The target was a type II toxin-antitoxin system VapC family toxin from Bacteroidia.

Target sequence: MGTRYLLDSNTVIDYIAGLHPDEALKWLNQVVDEEINVSVITKIEVLSYNPDKEDNYQILVEFFESAAVFDLTEDIVERTIYLRQKQKIKLPDAVIAATALVNDMKLISRNTKDFKNIKRLEIVDPYKI

Starting binder sequence: EEEEEEERLLRLLDRLRRRAAEAEEVRIRARYRGGEERRAAEREYFMLLSLVDLAIRIIRYIRRRWRRRR

The predicted pose of the binder on its target:
Amino acid sequence: MGTRYLLDSNTVIDYIAGLHPDEALKWLNQVVDEEINVSVITKIEVLSYNPDKEDNYQILVEFFESAAVFDLTEDIVERTIYLRQKQKIKLPDAVIAATALVNDMKLISRNTKDFKNIKRLEIVDPYKI
Amino acid sequence: EEEEEEERLLRLLDRLRRRAAEAEEVRIRARYRGGEERRAAEREYFMLLSLVDLAIRIIRYIRRRWRRRR
């Protein structure tokens, strides 16, 4: 049973746009080749960007069609409420953190500062590989 | 069903490759124009290369999934 990863919204954006350094990209390619796990919030945020080019939008749609997109189940909603009661965290970030915790996934995010006070959440910063 | 998904992605890959080739020509022309025009052309070209790579990876992923279900 290998380690499972959840990609946050910024990680998906950087990956699709080719913004990661070579070492991060090499590792992320391995993660993506195995499985793509994202919160429904990430799907919403990324597809809401409204790309100018239809092909750019279409590849994003295909990316999420290939992904396991995690919905706001009751467990995730309850954990999100708990996190926001315990600390100052933006709603999308709280949903993403809750999704990782409920599903026993490590979170891939360069925004470690936003998540640093969340117990049991393991975070991998792709820029520090 | 999965074959239709693959064909759709292959057509998308072809379109992205054509756009990448066009962007490469723009990048080459822009290299003597100005710093911002050059950088914008480079960003577009390298973004399209990234999208081409992503399309290829999704196609591979779909093919692996299809084989596992056979």

All structures and effects on binding reported here were computed, and none was measured by experiment.

## Trial 1: Arg19Lys

Arg19, in the binder's first helix, lay against the target's Lys53, formed a salt bridge with its Asp55 and hydrogen-bonded to its Asn56. The Arg19Lys variant's predicted binding fell far below that of the starting design, which remained the current lead. Lys19 kept only the salt bridge, while the binder's Glu44 paired with target Lys53. Positive charge alone was apparently insufficient, perhaps because arginine's broad guanidinium group can engage several neighbors at once.

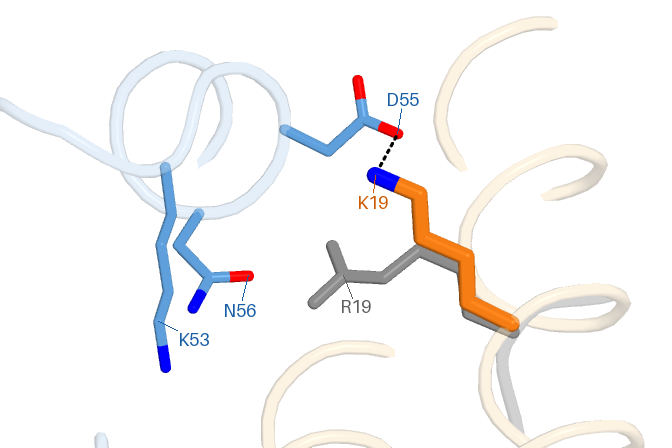
Arg19Lys, with the old side chain in gray, the new one in orange and target residues Lys53, Asp55 and Asn56 in blue. The close-ups each come from a single predicted structure, whose polar contacts are dashed; the text follows the consensus of the predictions, so the two can differ.

## Trial 2: Arg57Gln

In the binder's second helix, Arg57 rested on and hydrogen-bonded to target Asn29, and made a salt bridge with target Asp33. The computed binding outlook for Arg57Gln was negative, and the swap was dropped. Gln57 still touched target Asn29 and hydrogen-bonded to its backbone and to Asp33, and binder residues 47, 50 and 54 gained packing contacts. These probably could not make up for the lost charge pair.

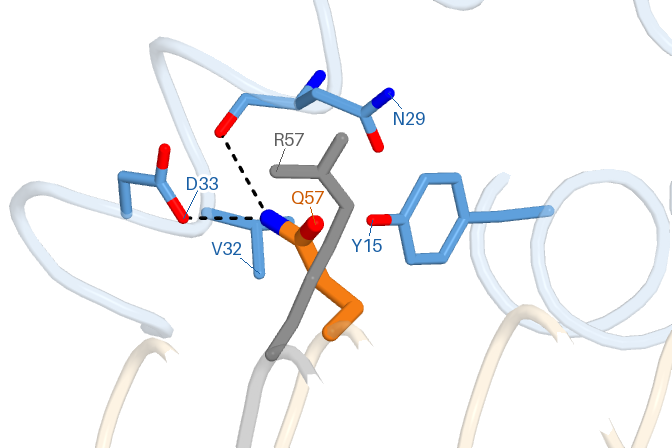
Arg57Gln beside target Tyr15, Asn29, Val32 and Asp33.

## Trial 3: Asp53Leu

Asp53, in the binder's second helix, only grazed target Asn29. With Asp53Leu in place, the binder was expected to bind much more weakly, and the swap was rejected. No reliable model of the complex emerged. So marginal a contact does not explain the loss, although a bulky, nonpolar side chain may be unsuited to this edge of the interface.

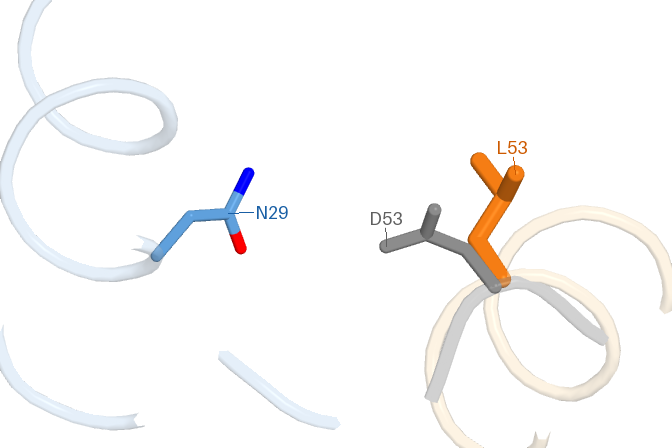
Asp53Leu near target Asn29.

## Trial 4: Arg57Gly

Arg57Gly removed the binder side chain that reached target Asn29 and Asp33. The variant was predicted to underperform the current lead by a wide margin and was discarded. Its placement on the target was uncertain. Glycine offers neither charge nor reach, and its flexibility may also have weakened the helix.

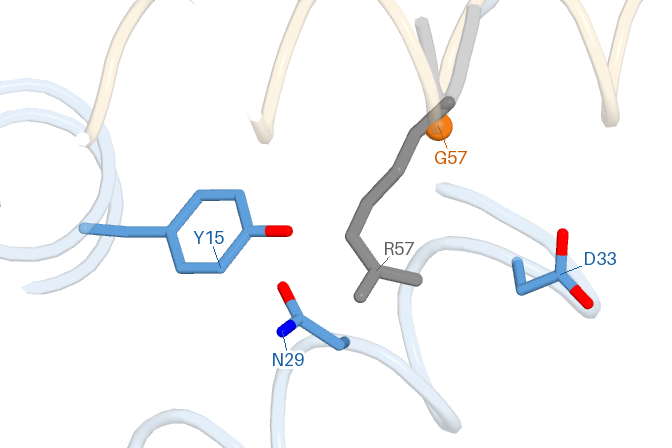
Arg57Gly with target Tyr15, Asn29 and Asp33.

## Trial 5: Arg57His

Arg57His put an imidazole ring in place of the binder's link to target Asn29 and Asp33. The modelled outlook for binding was strongly negative, so arginine stayed. The complex could not be modelled with confidence. Histidine is shorter, stiffer and mostly uncharged at neutral pH, which likely made it a poor partner for the target's aspartate.

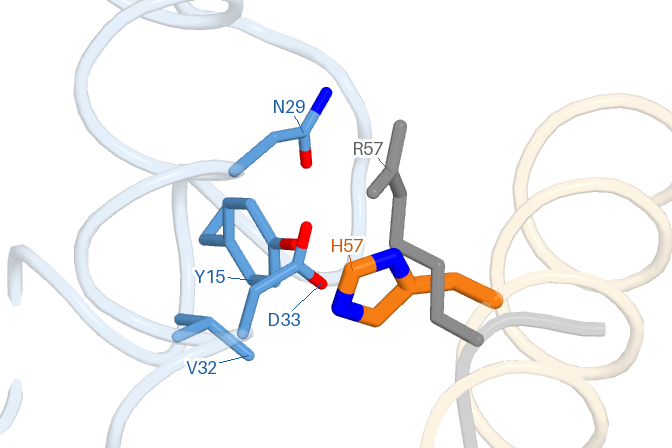
Arg57His with target Tyr15, Asn29, Val32 and Asp33.

## Trial 6: Leu12Ile and Arg57Glu

Leu12Ile altered a first-helix binder residue nestled against target Asp55, Gln58 and Ile59, while Arg57Glu reversed the charge facing target Asn29 and Asp33. With both in place, predicted binding was far poorer, and neither was kept. No dependable bound arrangement was found. Repulsion between Glu57 and target Asp33 is plausible, but Leu12Ile was never tested alone, so the loss could not be apportioned.

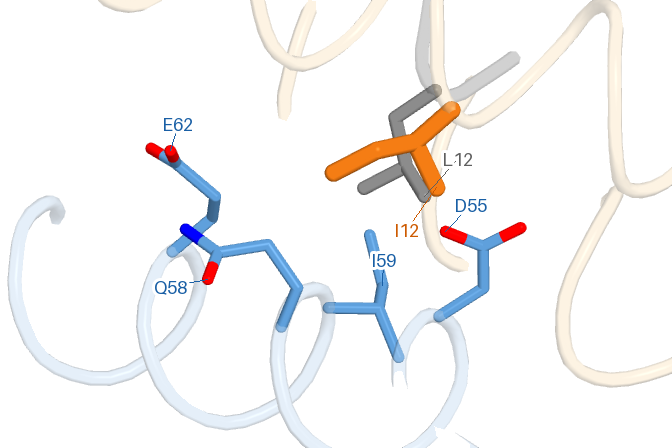
Leu12Ile with target Asp55, Gln58, Ile59 and Glu62.

## Trial 7: Tyr61Lys

Tyr61, late in the binder's second helix, leaned on target Ser66. The Tyr61Lys variant outperformed the current lead in predicted binding and replaced it. Lys61 hydrogen-bonded to the backbone of target Val32 and Asp33. A flexible side chain ending in an amine suits exposed carbonyl oxygens, and the acidic run of target Asp33, Glu34 and Glu35 may have further favored a positive charge.

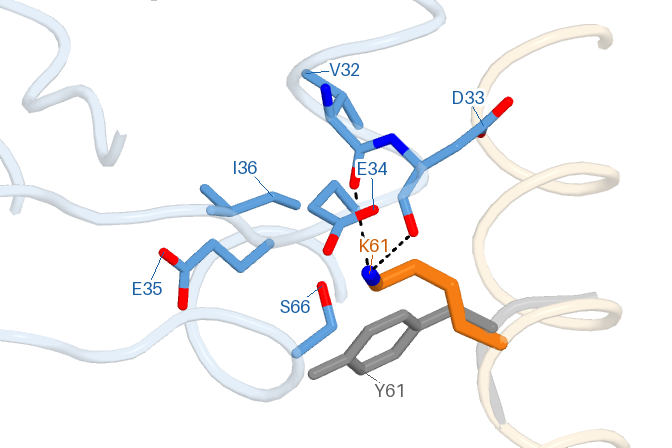
Tyr61Lys with target Val32, Asp33, Glu34, Glu35, Ile36 and Ser66.

## Trial 8: Leu54Tyr

Leu54, midway along the binder's second helix, sat against the target's hydrophobic Ile59 and Phe63. The predicted binding outlook for Leu54Tyr was sharply negative, and it was set aside. Tyr54 contacted target Tyr15, Ile16 and Phe63 but not Ile59. Its neighbors also changed partners: binder Arg57 traded its hydrogen bond to the side chain of target Asn29 for one to the backbone, and binder Ile58 lost touch with target Glu62. The ring was probably too large for the site, and fresh packing by binder Leu16 and Met47 did not compensate.

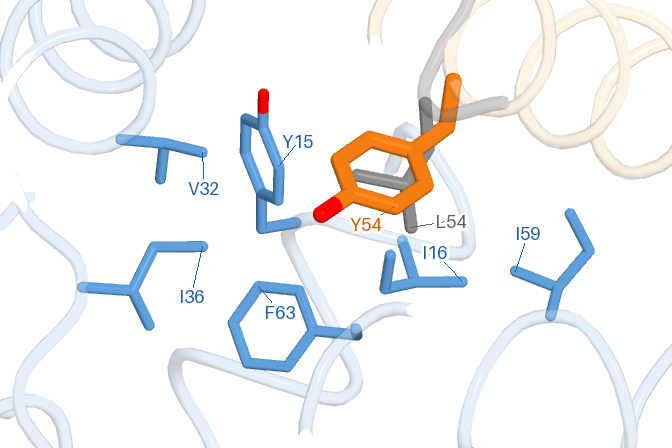
Leu54Tyr among target Tyr15, Ile16, Val32, Ile36, Ile59 and Phe63.

## Trial 9: Asp53Ser

Asp53Ser changed the binder residue that brushed target Asn29. With serine there, the binder was expected to bind about as well as the current lead, which was retained. Ser53 made no persistent target contact, though binder Lys61 now reached target Ile36. Taken with Asp53Leu, this suggested that the negative charge was dispensable, provided the side chain stayed small or polar.

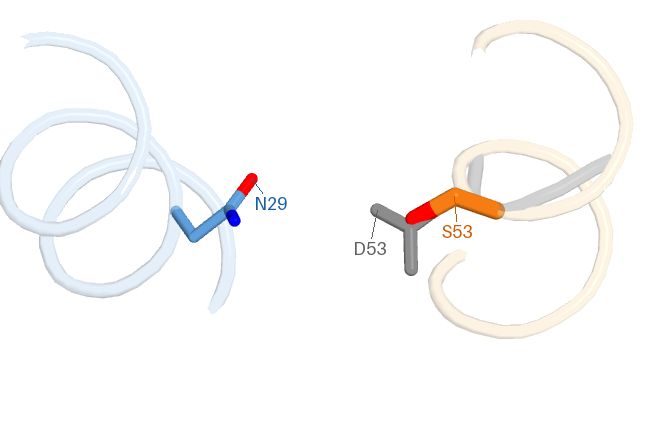
Asp53Ser near target Asn29.

## Trial 10: Met47Val

Met47, in the binder's second helix, lightly touched target Ile16, Ala17 and Asn56. The Met47Val variant's computed binding paralleled that of the current lead, and methionine was kept. Val47 just reached target Ala17, and binder Ser50 lost a hydrogen bond to the backbone of target Tyr15. Neither that bond nor methionine's length seemed to contribute much.

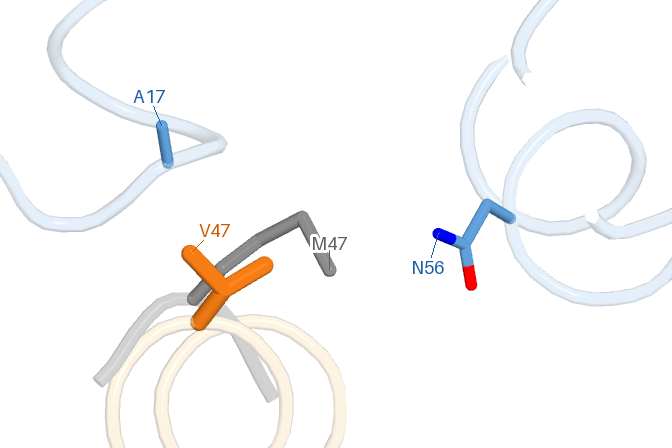
Met47Val with target Ala17 and Asn56.

## Trial 11: Ile58Leu

Ile58, in the binder's second helix, lay across target Glu62 and Phe63. The predicted binding outlook for Ile58Leu was positive, and the variant became the current lead. Leu58 kept the same partners, while binder Lys61 gained contact with target Ile36 and binder Ser50 lost its bond to target Tyr15. Both side effects had appeared separately in neutral trials, so the contacts did not readily explain the gain. Leucine may have fitted the surface more closely, and it generally favors helices more than isoleucine does.

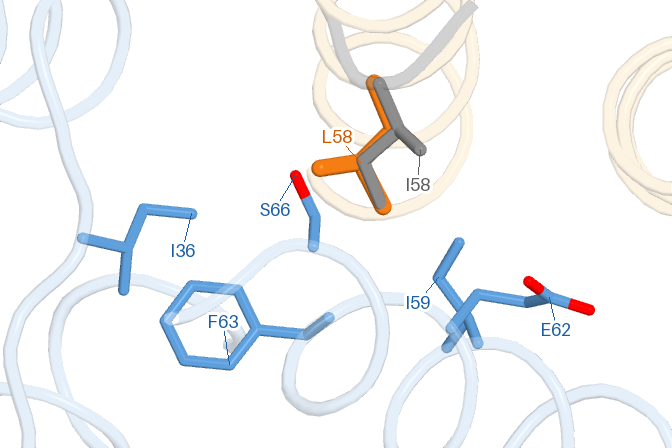
Ile58Leu with target Ile36, Ile59, Glu62, Phe63 and Ser66.

## Trial 12: Arg70Gln

Arg70, at the binder's nonhelical C-terminus, had no lasting contact with the target. With Arg70Gln in place, predicted binding was essentially unchanged, and the swap was not adopted. Gln70 was equally detached, so the charge here probably mattered little.

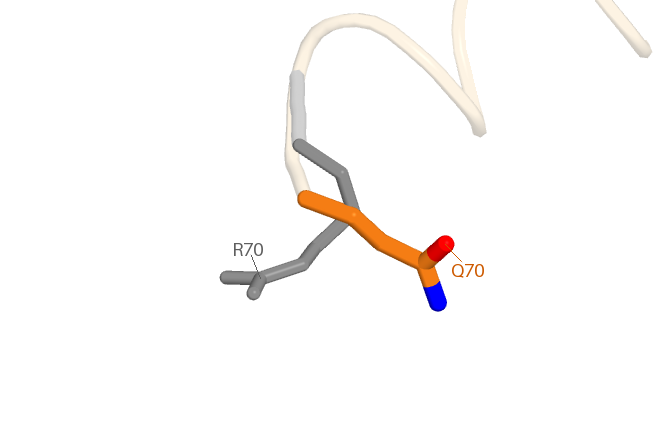
Arg70Gln, with no target residue near enough to be drawn.

## Trial 13: Arg57Gln and Arg64His

Arg57Gln again replaced the binder's contact with target Asn29 and Asp33, this time alongside Arg64His at a second-helix position that only skimmed target Asp33. The variant underperformed the current lead in modelled binding and was dropped. Gln57 hydrogen-bonded to target Tyr15, Asp33 and the Asn29 backbone, whereas His64 made no steady contact. Binder Arg60 took over the salt bridge to target Asp33 without rescuing the design. The result echoed Arg57Gln alone, leaving the effect of Arg64His unresolved.

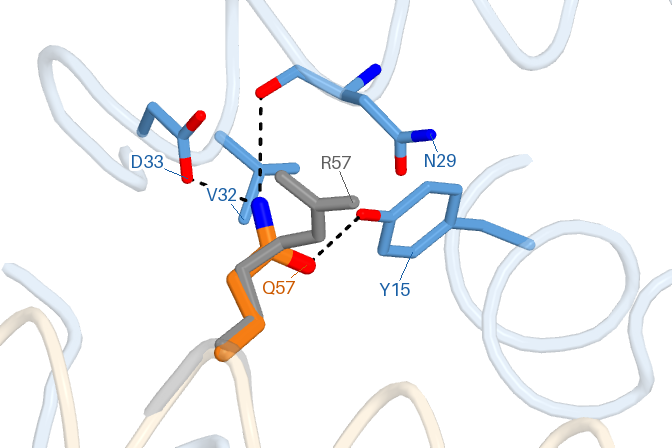
Arg57Gln, from the paired swap, with target Tyr15, Asn29, Val32 and Asp33.

## Trial 14: Ser50Thr and Arg57Leu

Ser50Thr changed a second-helix binder residue that hydrogen-bonded to the backbone of target Ile16 and Gly18, and Arg57Leu changed the partner of target Asn29 and Asp33. The computed binding outlook for the pair was negative, so neither was carried forward. Thr50 merely rested on target Gly18, and Leu57 on target Val32 and Asp33. Binder Lys61 gained packing with target Asp33, while binder Leu54 lost it with target Ile16. Exchanging polar bonds for simple packing probably hurt, though the two swaps' shares were unknown.

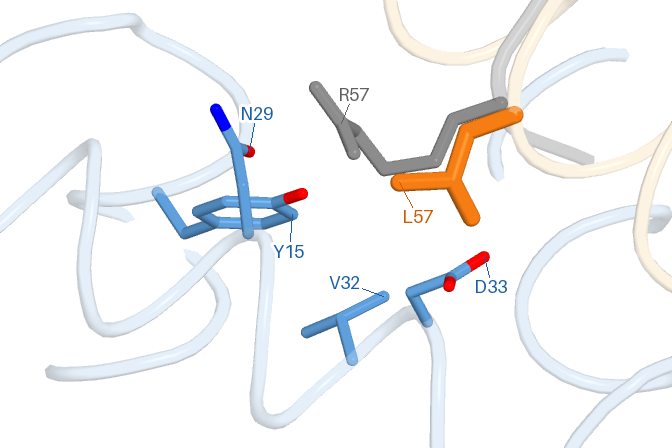
Arg57Leu with target Tyr15, Asn29, Val32 and Asp33.

## Trial 15: Glu5Gln and Leu54Val

Glu5Gln neutralized a first-helix binder residue lying close to the like-charged target Glu62, and Leu54Val shortened one that touched target Ile16, Ile59 and Phe63. With both in place, the binder was predicted to bind better, and this variant became the current lead. Gln5 hydrogen-bonded to target Ser66 and to both the side chain and backbone of Glu62, against which binder Arg8 now also packed. Val54 retained target Ile16 and Ile59 but no longer reached Phe63. Relief of repulsion is a plausible cause, as is an easier fit where tyrosine had seemed too large, but neither swap was tested alone.

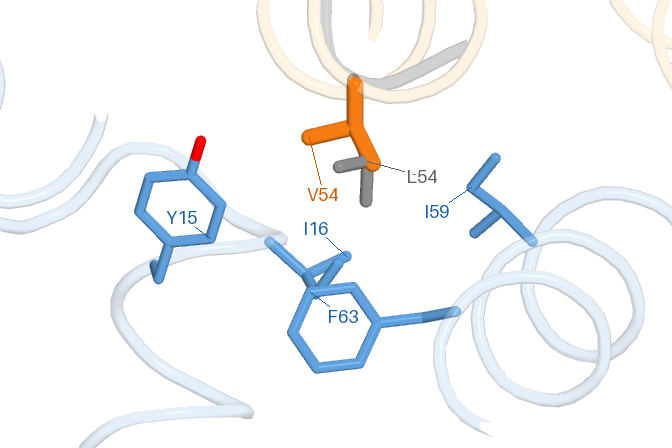
Leu54Val with target Tyr15, Ile16, Ile59 and Phe63.

## Trial 16: Leu51Met

Leu51, in the binder's second helix, fitted against target Ile16, Asn56 and Ile59. The Leu51Met variant's predicted binding roughly matched that of the current lead, which stood. Met51 touched the same residues, suggesting that either hydrophobic side chain could fill this space.

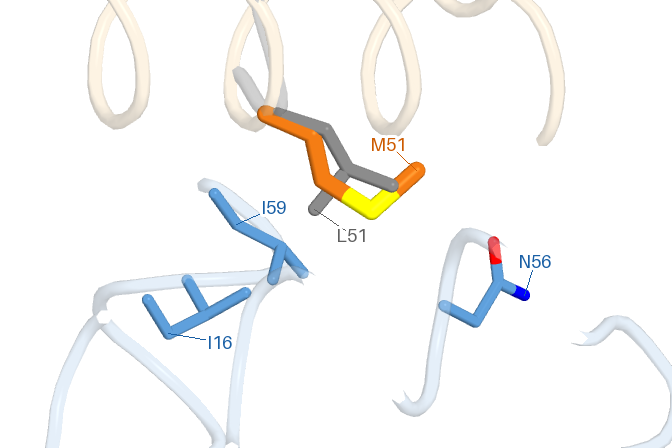
Leu51Met with target Ile16, Asn56 and Ile59.

## Trial 17: Arg31Leu

Arg31, in the binder's first helix, did not consistently touch the target. The modelled binding outlook for Arg31Leu was neutral, and the swap was not retained. Leu31 also stayed clear of the interface, which likely explains why so different a side chain was tolerated.

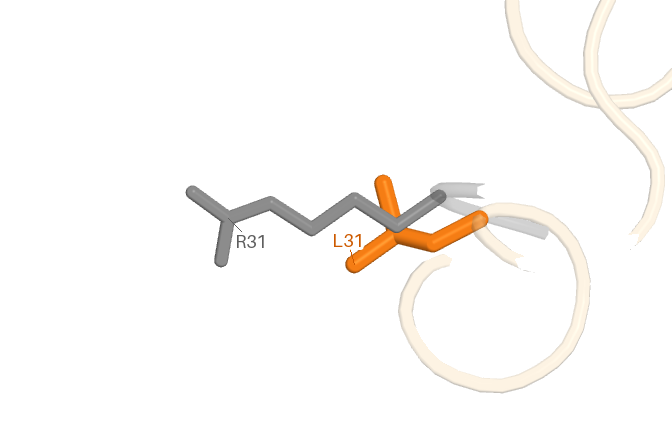
Arg31Leu, with no target residue within drawing range.

## Trial 18: Arg43Ala

Arg43, early in the binder's second helix, had no stable target partner. With Arg43Ala in place, the binder was expected to bind much as before, and the current lead was kept. Ala43 made no steady contact either, so the long, charged side chain appeared unnecessary for the interface.

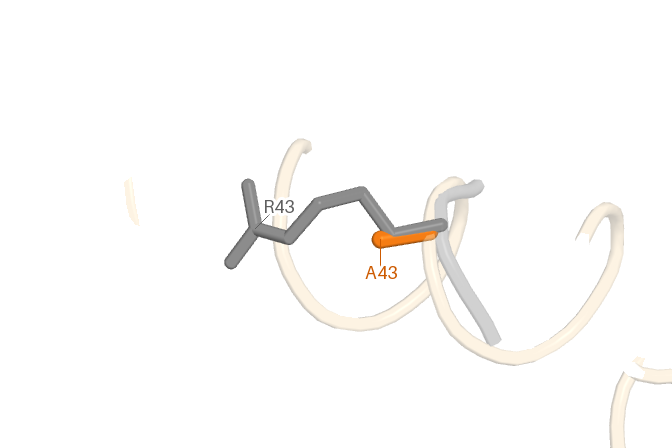
Arg43Ala, with no target residue close enough to show.

## Final design

The best design came from trial 15 and carried Glu5Gln, Leu54Val, Ile58Leu and Tyr61Lys. Its interface was modelled with confidence, and its predicted binding was far better than that of the starting design.

Final binder sequence: EEEEQEERLLRLLDRLRRRAAEAEEVRIRARYRGGEERRAAEREYFMLLSLVDVAIRLIRKIRRRWRRRR

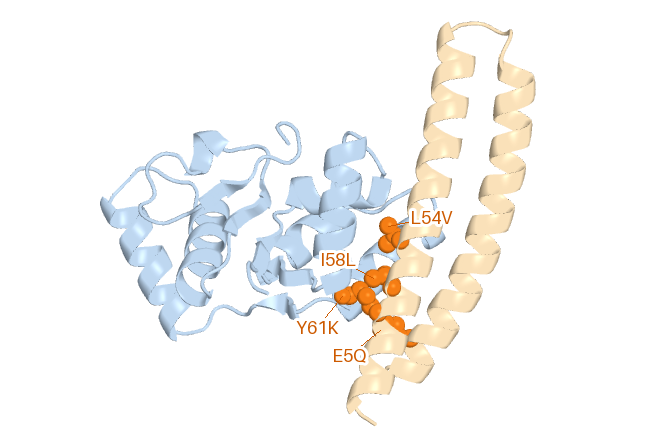
The final complex, with the target in pale blue, the binder in pale orange and the side chains that differ from the start as orange spheres.

## What the predictions favored

The predictions favored a core of aliphatic side chains covering the target's Ile16, Ile59 and Phe63, supplied by binder Leu12, Leu51, Val54 and Leu58. Shape seemed to matter: leucine was preferred to isoleucine at binder position 58, methionine was tolerated at 51, and valine at 54 was part of an improved pair.

Around this core, they favored basic and polar residues facing the target's acidic groups and exposed backbone. Binder Arg19, at target Asp55 and Asn56, could not be replaced even by lysine, and every variant lacking binder Arg57, at target Asn29 and Asp33, fared worse. Lysine was favored at binder position 61, opposite the backbone of target Val32 and Asp33. The best design also placed neutral Gln5 by target Glu62 and Ser66, and kept Ser50 bonded to the backbone of target Ile16 and Gly18, though neither was tested in isolation. Binder Arg8 and Arg15, which formed salt bridges with target Glu62 and Asp55, were never varied.

The predictions argued against replacing the arginines at binder positions 19 and 57, against a large aromatic ring at 54 and against leucine at 53. More tentatively, they disfavored acidic side chains facing target Asp33 or Glu62. The swaps tried at binder positions 31, 43, 47 and 70 made little predicted difference.